The binder covers a surface of a bacterial class I SAM-dependent methyltransferase formed by a short helix near the C-terminus, the proline-rich loop after it, and neighbouring loops from earlier in the chain. The binder is a nanobody (VHH), and numbering runs sequentially along each chain.

Target sequence: MEAGIPSAWVTRWAHLVTPGAPVLDVAAGGGRHARWFAARGHAVLAVDRDADALESMSACEGIETLAADIEGAPWPVSADRRFAAVVVTHYLHRPLFAHLIDSVAPGGILIYETFAVGNGTIGKPSNPAFLLEPGELLEAVRGRLRVIAYEDGFVQTPRAAYVQRICAVHEVEAAMDRLTIGNTPPGPPRYDLAG

Starting nanobody: QVQLQESGGGLVQAGGSLRLSCAKSGRDSIILATGWFRQAPGKEREFVAAILSNGSRTNYADSVKGRFTILRDKGMNTAYLQMNSLEPEDTAVYYCAADALLLGSREPTIFWGQGTQVTVSS

Here is the predicted structure of the unmutated complex.
């Protein structure tokens, strides 16, 4: 069920991802996001500790899988690999925030959505270690990525949950400067909120 | 490696329009920005327009503002230069350039296409 349908948050912001560029799907599970991006022509690295879930993607063109314990072992992705999108849903391990942000290439985005404080009143997860505190994703990206969109609240669909979610961009002023060679500064950035 | 292929050049009368295309290819790379430059005979290559690959910013040389528009194709790795109200002074070889980060590289590098001729007759 969930493995076949990408998050609406992820698909809403996908228009900000450079066509064909690499995508990192963290805690990918059965690959609902990896498959969605690969079908759209992206090269995807799908990371999960569940090797059986990753094996379900073995026949999918454009998906590289990496079975790894990203909580108990060193971060498995090479530091020189950067991604036009880093996607994380239904997963929280706070020590990884720096790795996730470092993996966002210039011009790329972080798309993160998971459960928030309050969820224990209506279901699972209820363990505070798996629940984002108010403002937590904003603080995680502060000074590193520019926030395009942020929501922290309650959703009824696809299932009732308290969630926090963010779309944040690694701004790339230097690329414009390298090509314009001292021309008139551009106007403010236009990140299209509608898609 | 990033490879750039321009197309769409040709001969047009003053006041006319042309649309240049820059197709970008290259495995395991991230295009950060795409630009158009031009070089008329006997002159230095000059900046025309640039766009960030995520579409968030554009920039234009003063001489083309209001007449030229740089665009990106959301579904294909292609950038366009729409040139309207062409003048004889726009005659030049037009080059596509891309600022790109290659897999395994710490710093981006600028890649250039081979150029396409635009000739505006009076």
């Amino acid at each position: 069920m969930e493995a076949g349908i990408p998050s609406a948050w992820v698909t809403r912001w996908a228009h900000l991802v450079t066509p064909g560029a690499p995508v990192l799907d963290v805690a990918a599970g059965g690959g609902r996001h990896a498959r969605w991006f690969a079908a759209r022509g992206h090269a995807v690295l799908a990371v999960d500790r569940d090797a059986d879930a990753l094996e379900s993607m073995s026949a999918c063109e454009g998906i590289e899988t990496l079975a790894a314990d990203i909580e108990g072992a060193p971060w498995p992705v090479s530091a020189d690999r950067r991604f036009a999108a880093v996607v994380v849903t239904h997963y929280l391990h706070r020590p990884l925030f720096a790795h996730l942000i470092d993996s966002v290439a210039p011009g790329g985005i972080l798309i993160y959505e998971t459960f928030a404080v309050g969820n224990g009143t209506i279901g699972k997860p209820s363990n505070p270690a798996f629940l984002l505190e108010p403002g937590e994703l904003l603080e995680a990206v502060r000074g590193r990525l520019r926030v395009i969109a942020y929501e922290d609240g309650f959703v009824q669909t696809p299932r009732a949950a308290y969630v926090q979610r963010i779309c944040a961009v690694h701004e790339v002023e230097a690329a414009m400067d390298r090509l314009t060679i001292g021309n008139t500064p551009p106007g403010p950035p236009r990140y299209d909120l509608a898609g | 490696q990033v490879q750039l292929q321009e197309s769409g050049g040709g001969l047009v009368q003053a006041g006319g329009s042309l649309r240049l295309s820059c197709a970008k290819s290259g495995r395991d790379s991230i295009i950060l920005a795409t630009g158009w430059f031009r070089q008329a005979p006997g002159k230095e290559r000059e900046f025309v327009a640039a766009i960030l690959s995520n579409g968030s910013r554009t920039n234009y040389a003063d001489s083309v503002k209001g007449r030229f528009t740089i665009l990106r194709d959301k579904g294909m790795n292609t950038a366009y230069l729409q040139m309207n109200s062409l003048e004889p002074e726009d005659t030049a070889v037009y080059y596509c350039a891309a600022d790109a980060l290659l897999l395994g590289s710490r710093e981006p590098t600028i890649f250039w296409g081979q150029g396409t001729q635009v000739t505006v007759s009076s």

All structures and outcomes here are model predictions, untested by experiment. Each variant is built on the best design so far and compared with it, beginning with the starting nanobody.

## Positions 57 and 99

What does R57H + D99Y do? It is predicted to bind far worse and is dropped. R57 in CDR2 forms a salt bridge with target E173, and D99 in CDR3 forms one with target R178. The substitutions remove both charges, but the variant has no reliable pose to show which loss matters.

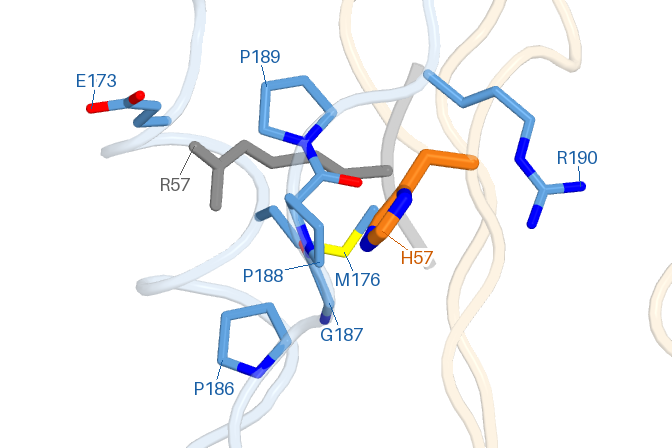
R57H beside target E173 and P186 to R190, with the old side chain gray, the new one orange and target residues blue. Each close-up shows one of several predicted models, with close polar atoms joined by dashes; the text goes by what most predictions agree on, which may be fewer bonds.

## Positions 32 and 57

How does L32W + R57I fare? It ranks far lower and is discarded. L32 in CDR1 rests on target P106, where tryptophan may be too bulky, and isoleucine cannot reproduce the salt bridge of R57. With no trustworthy placement of the nanobody, both explanations remain guesses.

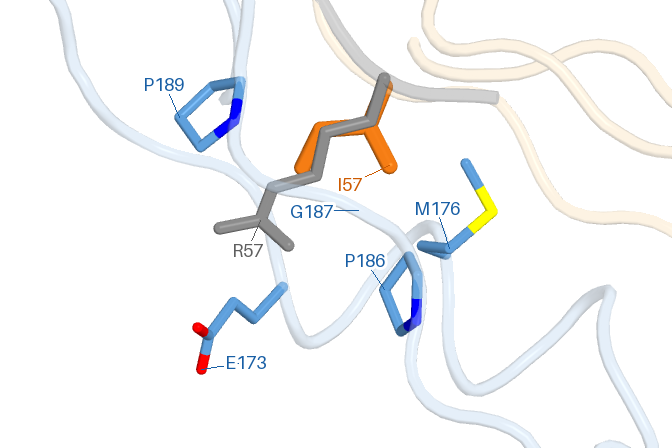
R57I near target E173, P186 and P189.

## Position 103

Does L103V in CDR3 matter? It is predicted to be harmless, with no clear gain, so leucine stays. L103 lies against target R81, while the shorter valine only grazes target D80. That packing seems dispensable.

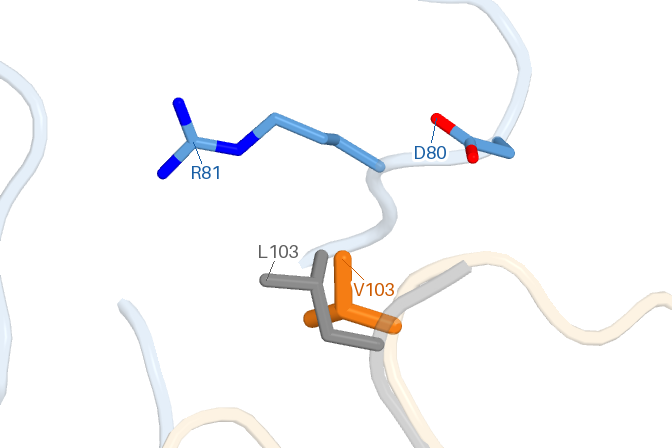
L103V beside target D80 and R81.

## Positions 34 and 35

What follows from T34K + G35S in CDR1? The pair is predicted to be very harmful and is not kept. Both original residues just brush target L179. Larger, polar replacements might crowd this hydrophobic spot or disturb the nanobody's fold, but the pose is too uncertain to tell.

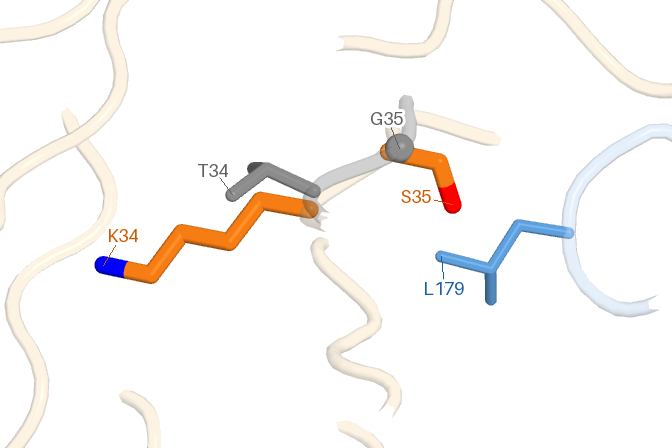
T34K + G35S near target L179.

## Positions 29 and 56

What about S29N + S56N? This variant ranks far lower and is set aside. S29 in CDR1 hardly reaches target P22, whereas S56 in CDR2 makes a backbone-to-backbone hydrogen bond with target R190 and sits against target Y191. Asparagine could upset that close fit, though no dependable pose emerges and either substitution may be responsible.

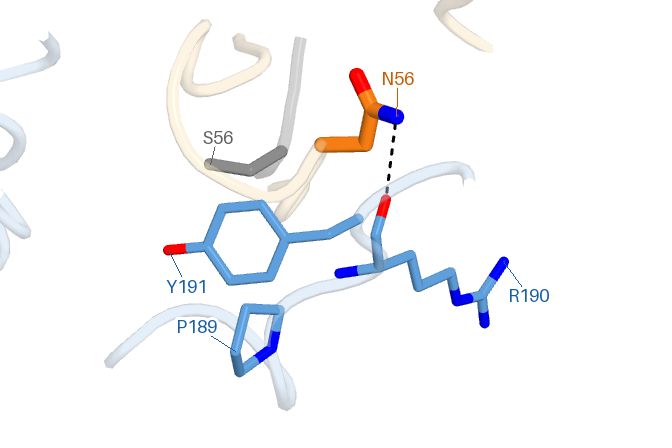
S56N beside target P189, R190 and Y191.

## Position 50

What is the effect of A50D in CDR2? It is predicted to boost binding and becomes the best design so far. Alanine touches target M176, while aspartate sits near the like charge of target D177, so the local chemistry does not explain the gain.

Shifts elsewhere may. Binder R57 gains a salt bridge with D177, and framework D62 hydrogen-bonds to target N183 and T184, although binder D99 loses its salt bridge with target R178.

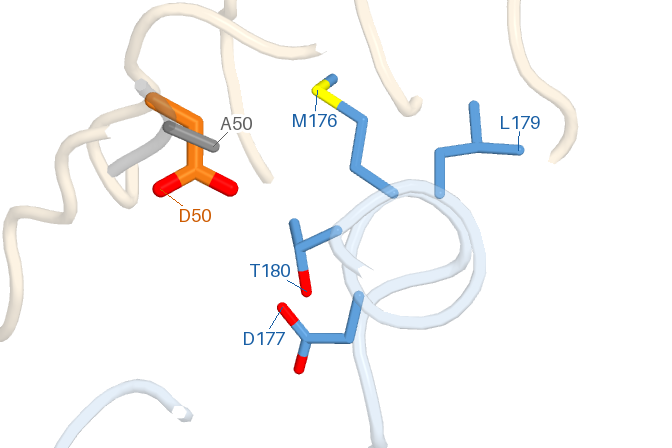
A50D near target M176, D177 and T180.

## Positions 53 and 103

How does S53A + L103V compare? It ranks higher, and both substitutions are carried forward. In CDR2, alanine keeps serine's contact with target T18, while V103 gives up leucine's packing on target D80 and R81. Binder L32 gains hydrophobic contact with target V172 and A174, and D62 loses its new hydrogen bonds. The earlier neutral result for L103V points toward S53A, but that was in a different background.

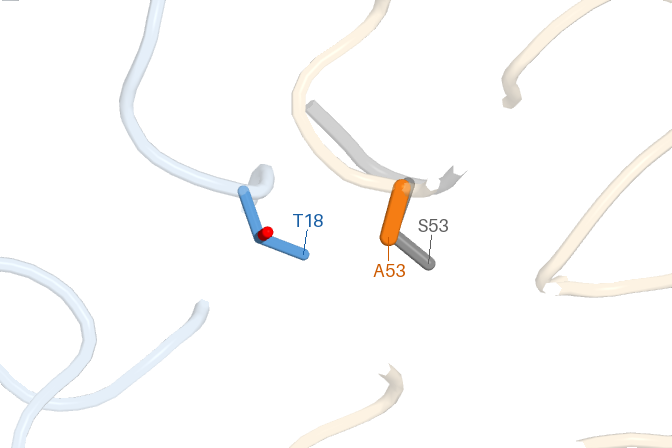
S53A beside target T18.

## Position 32

What does L32P do in CDR1? It is predicted to diminish binding greatly, so leucine remains. Leucine spans target P106, V172 and A174, whereas proline reaches only P106. The cost probably comes from lost hydrophobic coverage, perhaps compounded by proline's constraint on the loop backbone.

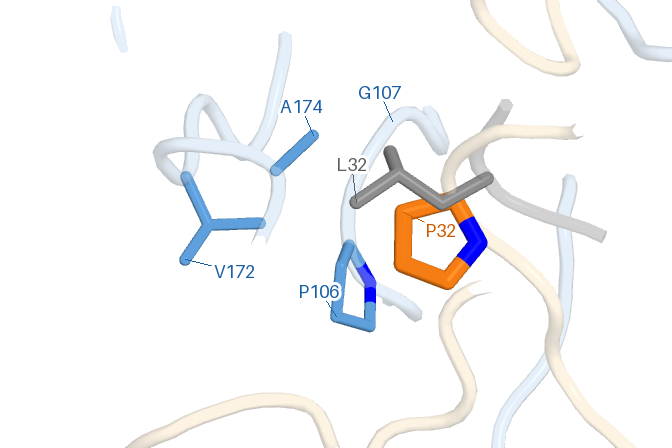
L32P among target P106, V172 and A174.

## Positions 50 and 56

What comes of D50R + S56N? The variant is predicted to bind far worse and is dropped. Replacing D50 with arginine might seem to suit target D177, but the long side chain may not fit, and no credible pose results. S56N again alters the residue lying against target P189 to Y191. Its presence in another poor variant makes it suspect without isolating it.

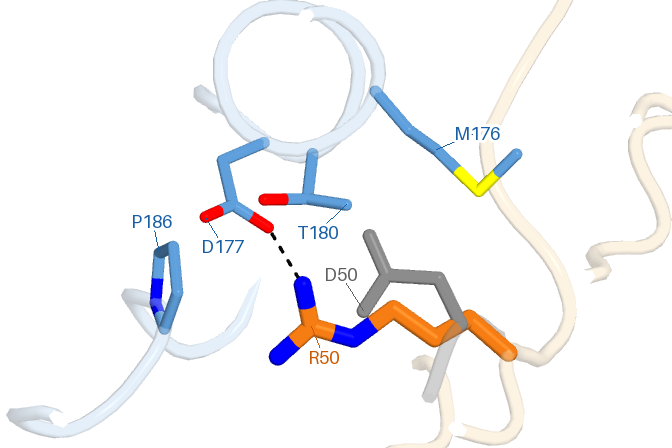
D50R near target M176, D177 and T180.

## Positions 50 and 53

Where does D50L + A53M rank? It ranks higher and is now the best design so far. Leucine removes the negative charge beside target D177 and packs against target M176, a natural hydrophobic partner. Methionine keeps the contact with target T18, and binder D62 recovers its hydrogen bonds to target N183 and T184. Relieved repulsion and better packing are plausible causes, but the two substitutions cannot be credited separately.

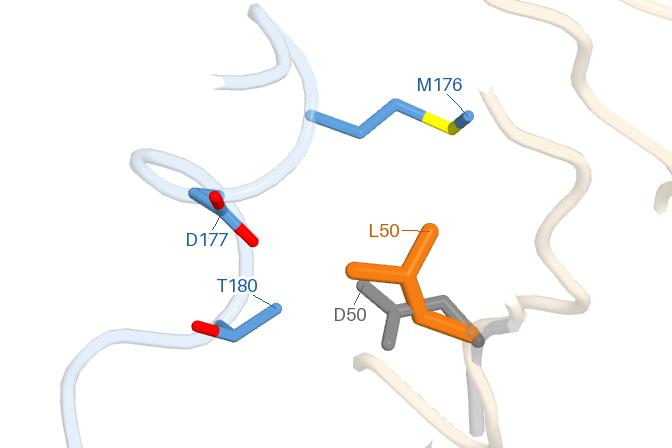
D50L beside target M176, D177 and T180.

## Positions 52 and 57

What happens with L52A + R57V in CDR2? The pair is predicted to be very harmful and is not adopted. L52 only skims target A174, and alanine makes no lasting contact. Valine meets target P189 and R190 but forfeits the arginine's salt bridge with target D177 and its packing on P186. That looks like the larger loss, though binder L32 also slips off target V172 and A174.

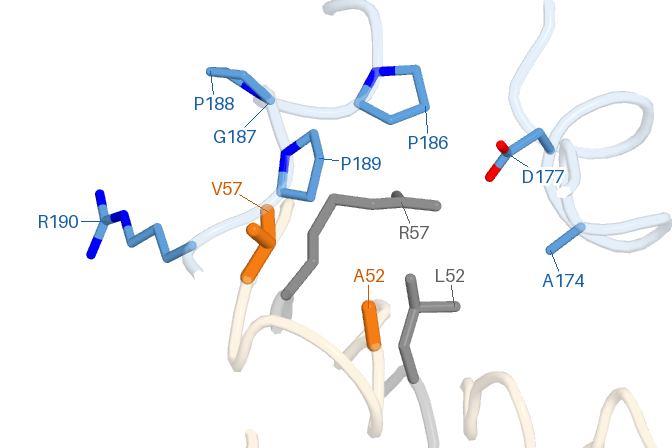
L52A + R57V near target A174, D177 and P186 to R190.

## Positions 57 and 106

How does R57T + R106W perform? It ranks far lower and is discarded. Threonine touches target P189 and hydrogen-bonds to the backbone of target R190, but the salt bridge with D177 is gone. In CDR3, tryptophan lies against target R82, which the binder's R106 scarcely reached. These new contacts apparently fail to offset the losses, which include binder M53 leaving target T18.

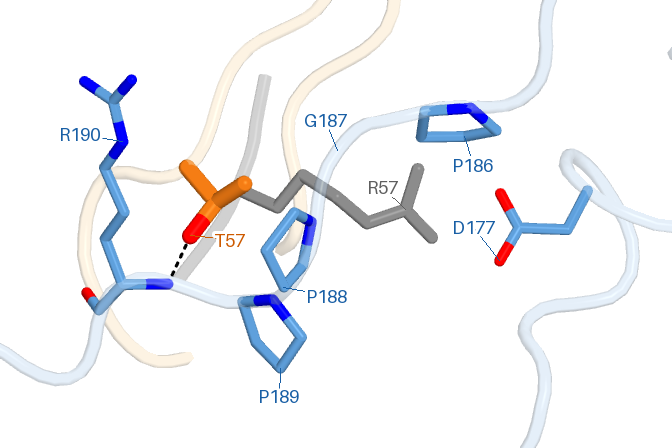
R57T near target D177 and P186 to R190.

## Positions 32 and 101

What does L32E + L101G change? The variant is predicted to bind worse, so both leucines stay. Glutamate makes only glancing contact with target P106 and V172, where L32 packed on V172 and A174. Glycine in CDR3 abandons the hold of L101 on target R82 and P106. Both substitutions remove nonpolar packing, a likely reason for the decline.

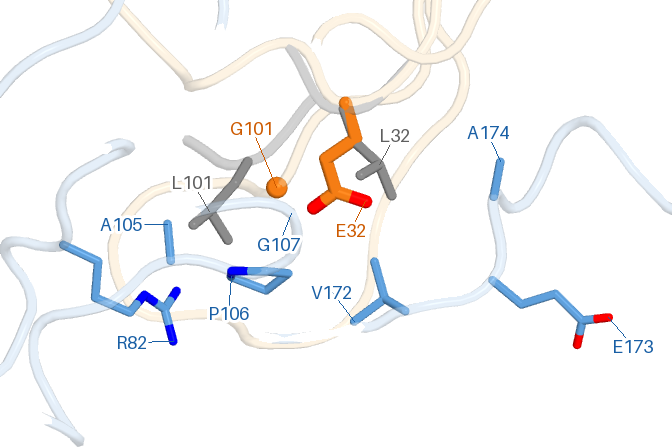
L32E + L101G near target R82, P106, V172 and A174.

## Position 53

What is the result of M53G? It is predicted to diminish binding, and methionine is retained. Glycine makes a backbone hydrogen bond to target T18 but has no side chain to rest on it, and binder L32 loses touch with target A174. Side-chain packing seems worth more here than the hydrogen bond, although glycine may also loosen CDR2.

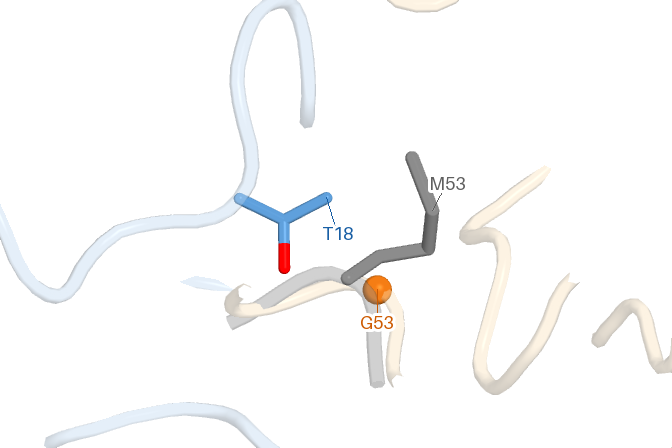
M53G beside target T18.

## Positions 56 and 103

How does S56E + V103K turn out? It ranks far lower and is dropped. Glutamate might be expected to pair with target R190, yet it barely meets it, and serine's backbone hydrogen bond and contact with target Y191 disappear. Binder G55 bonds to R190 instead. Lysine packs on target R81 but brings positive charges together. Either change could account for the result.

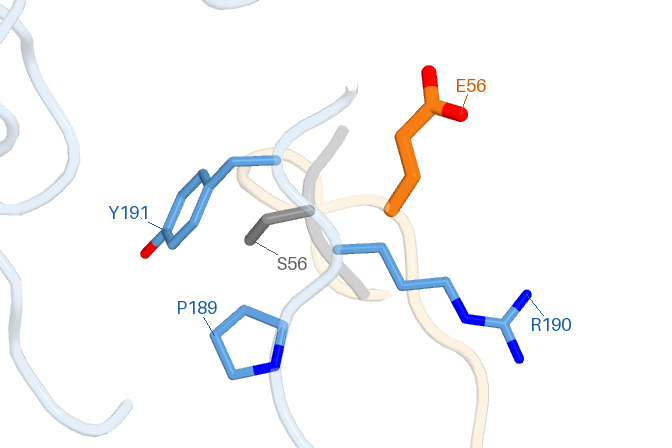
S56E near target P189, R190 and Y191.

## Position 52

Does L52I in CDR2 make a difference? It is predicted to be harmless but no better, so leucine stays. Both isomers only brush target A174, which fits the unchanged ranking. New hydrogen bonds from the CDR3 backbone to target R82 bring no evident benefit.

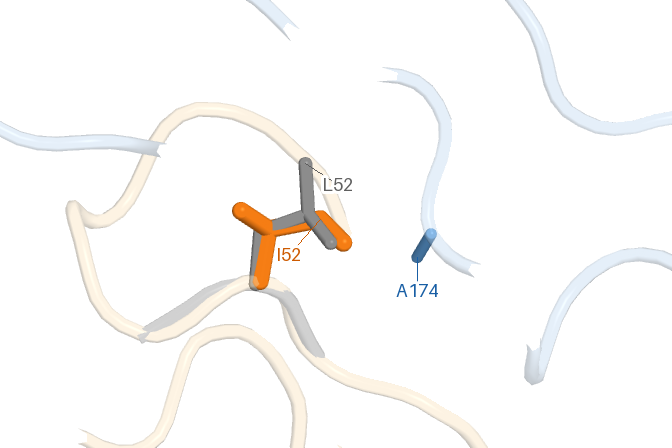
L52I beside target A174.

## The resulting design

The best design overall carries A50L + S53M + L103V. It ranks far above the starting nanobody, and its interface is predicted with confidence.

Final sequence: QVQLQESGGGLVQAGGSLRLSCAKSGRDSIILATGWFRQAPGKEREFVALILMNGSRTNYADSVKGRFTILRDKGMNTAYLQMNSLEPEDTAVYYCAADALLVGSREPTIFWGQGTQVTVSS

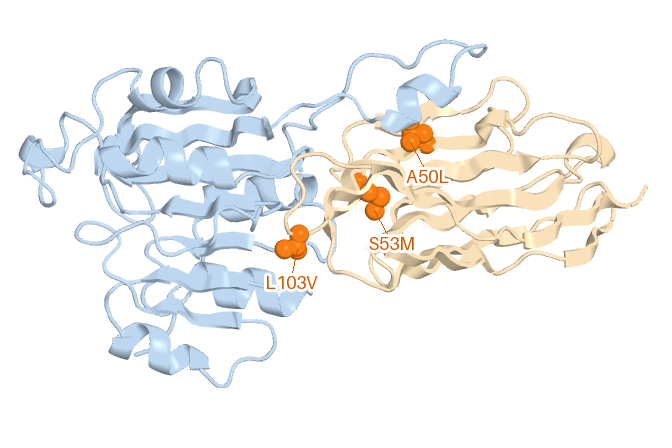
The whole final complex, with the target pale blue, the binder pale orange and the side chains that differ from the start as orange spheres.

## What this target wants

The predictions favor hydrophobic coverage in and around the target's short helix. Binder L32 covers V172 and A174, while binder L50, F37, F47, I110 and W112 together cover A175, M176, L179 and T180. Aspartate also outranks alanine at position 50, so hydrophobicity is not the whole explanation there. On the neighbouring loops, the models favor a side chain such as methionine at 53 against target T18, and retain L101 against target R82 and P106.

Along the target's C-terminal stretch, the favored design has arginine at 57 to pair with D177, a small serine at 56 against R190 and Y191, and D62 bonding to N183 and T184. Every variant replacing R57 or S56 ranks far lower, though each also carries another substitution. Positions 52 and 103 tolerate the conservative aliphatic swaps tried.

The predictions argue most directly against proline at 32 and glycine at 53. On evidence from paired substitutions, they also discourage charge or great bulk at 32, larger polar residues at 34 and 35, arginine at 50, glycine at 101 and lysine at 103.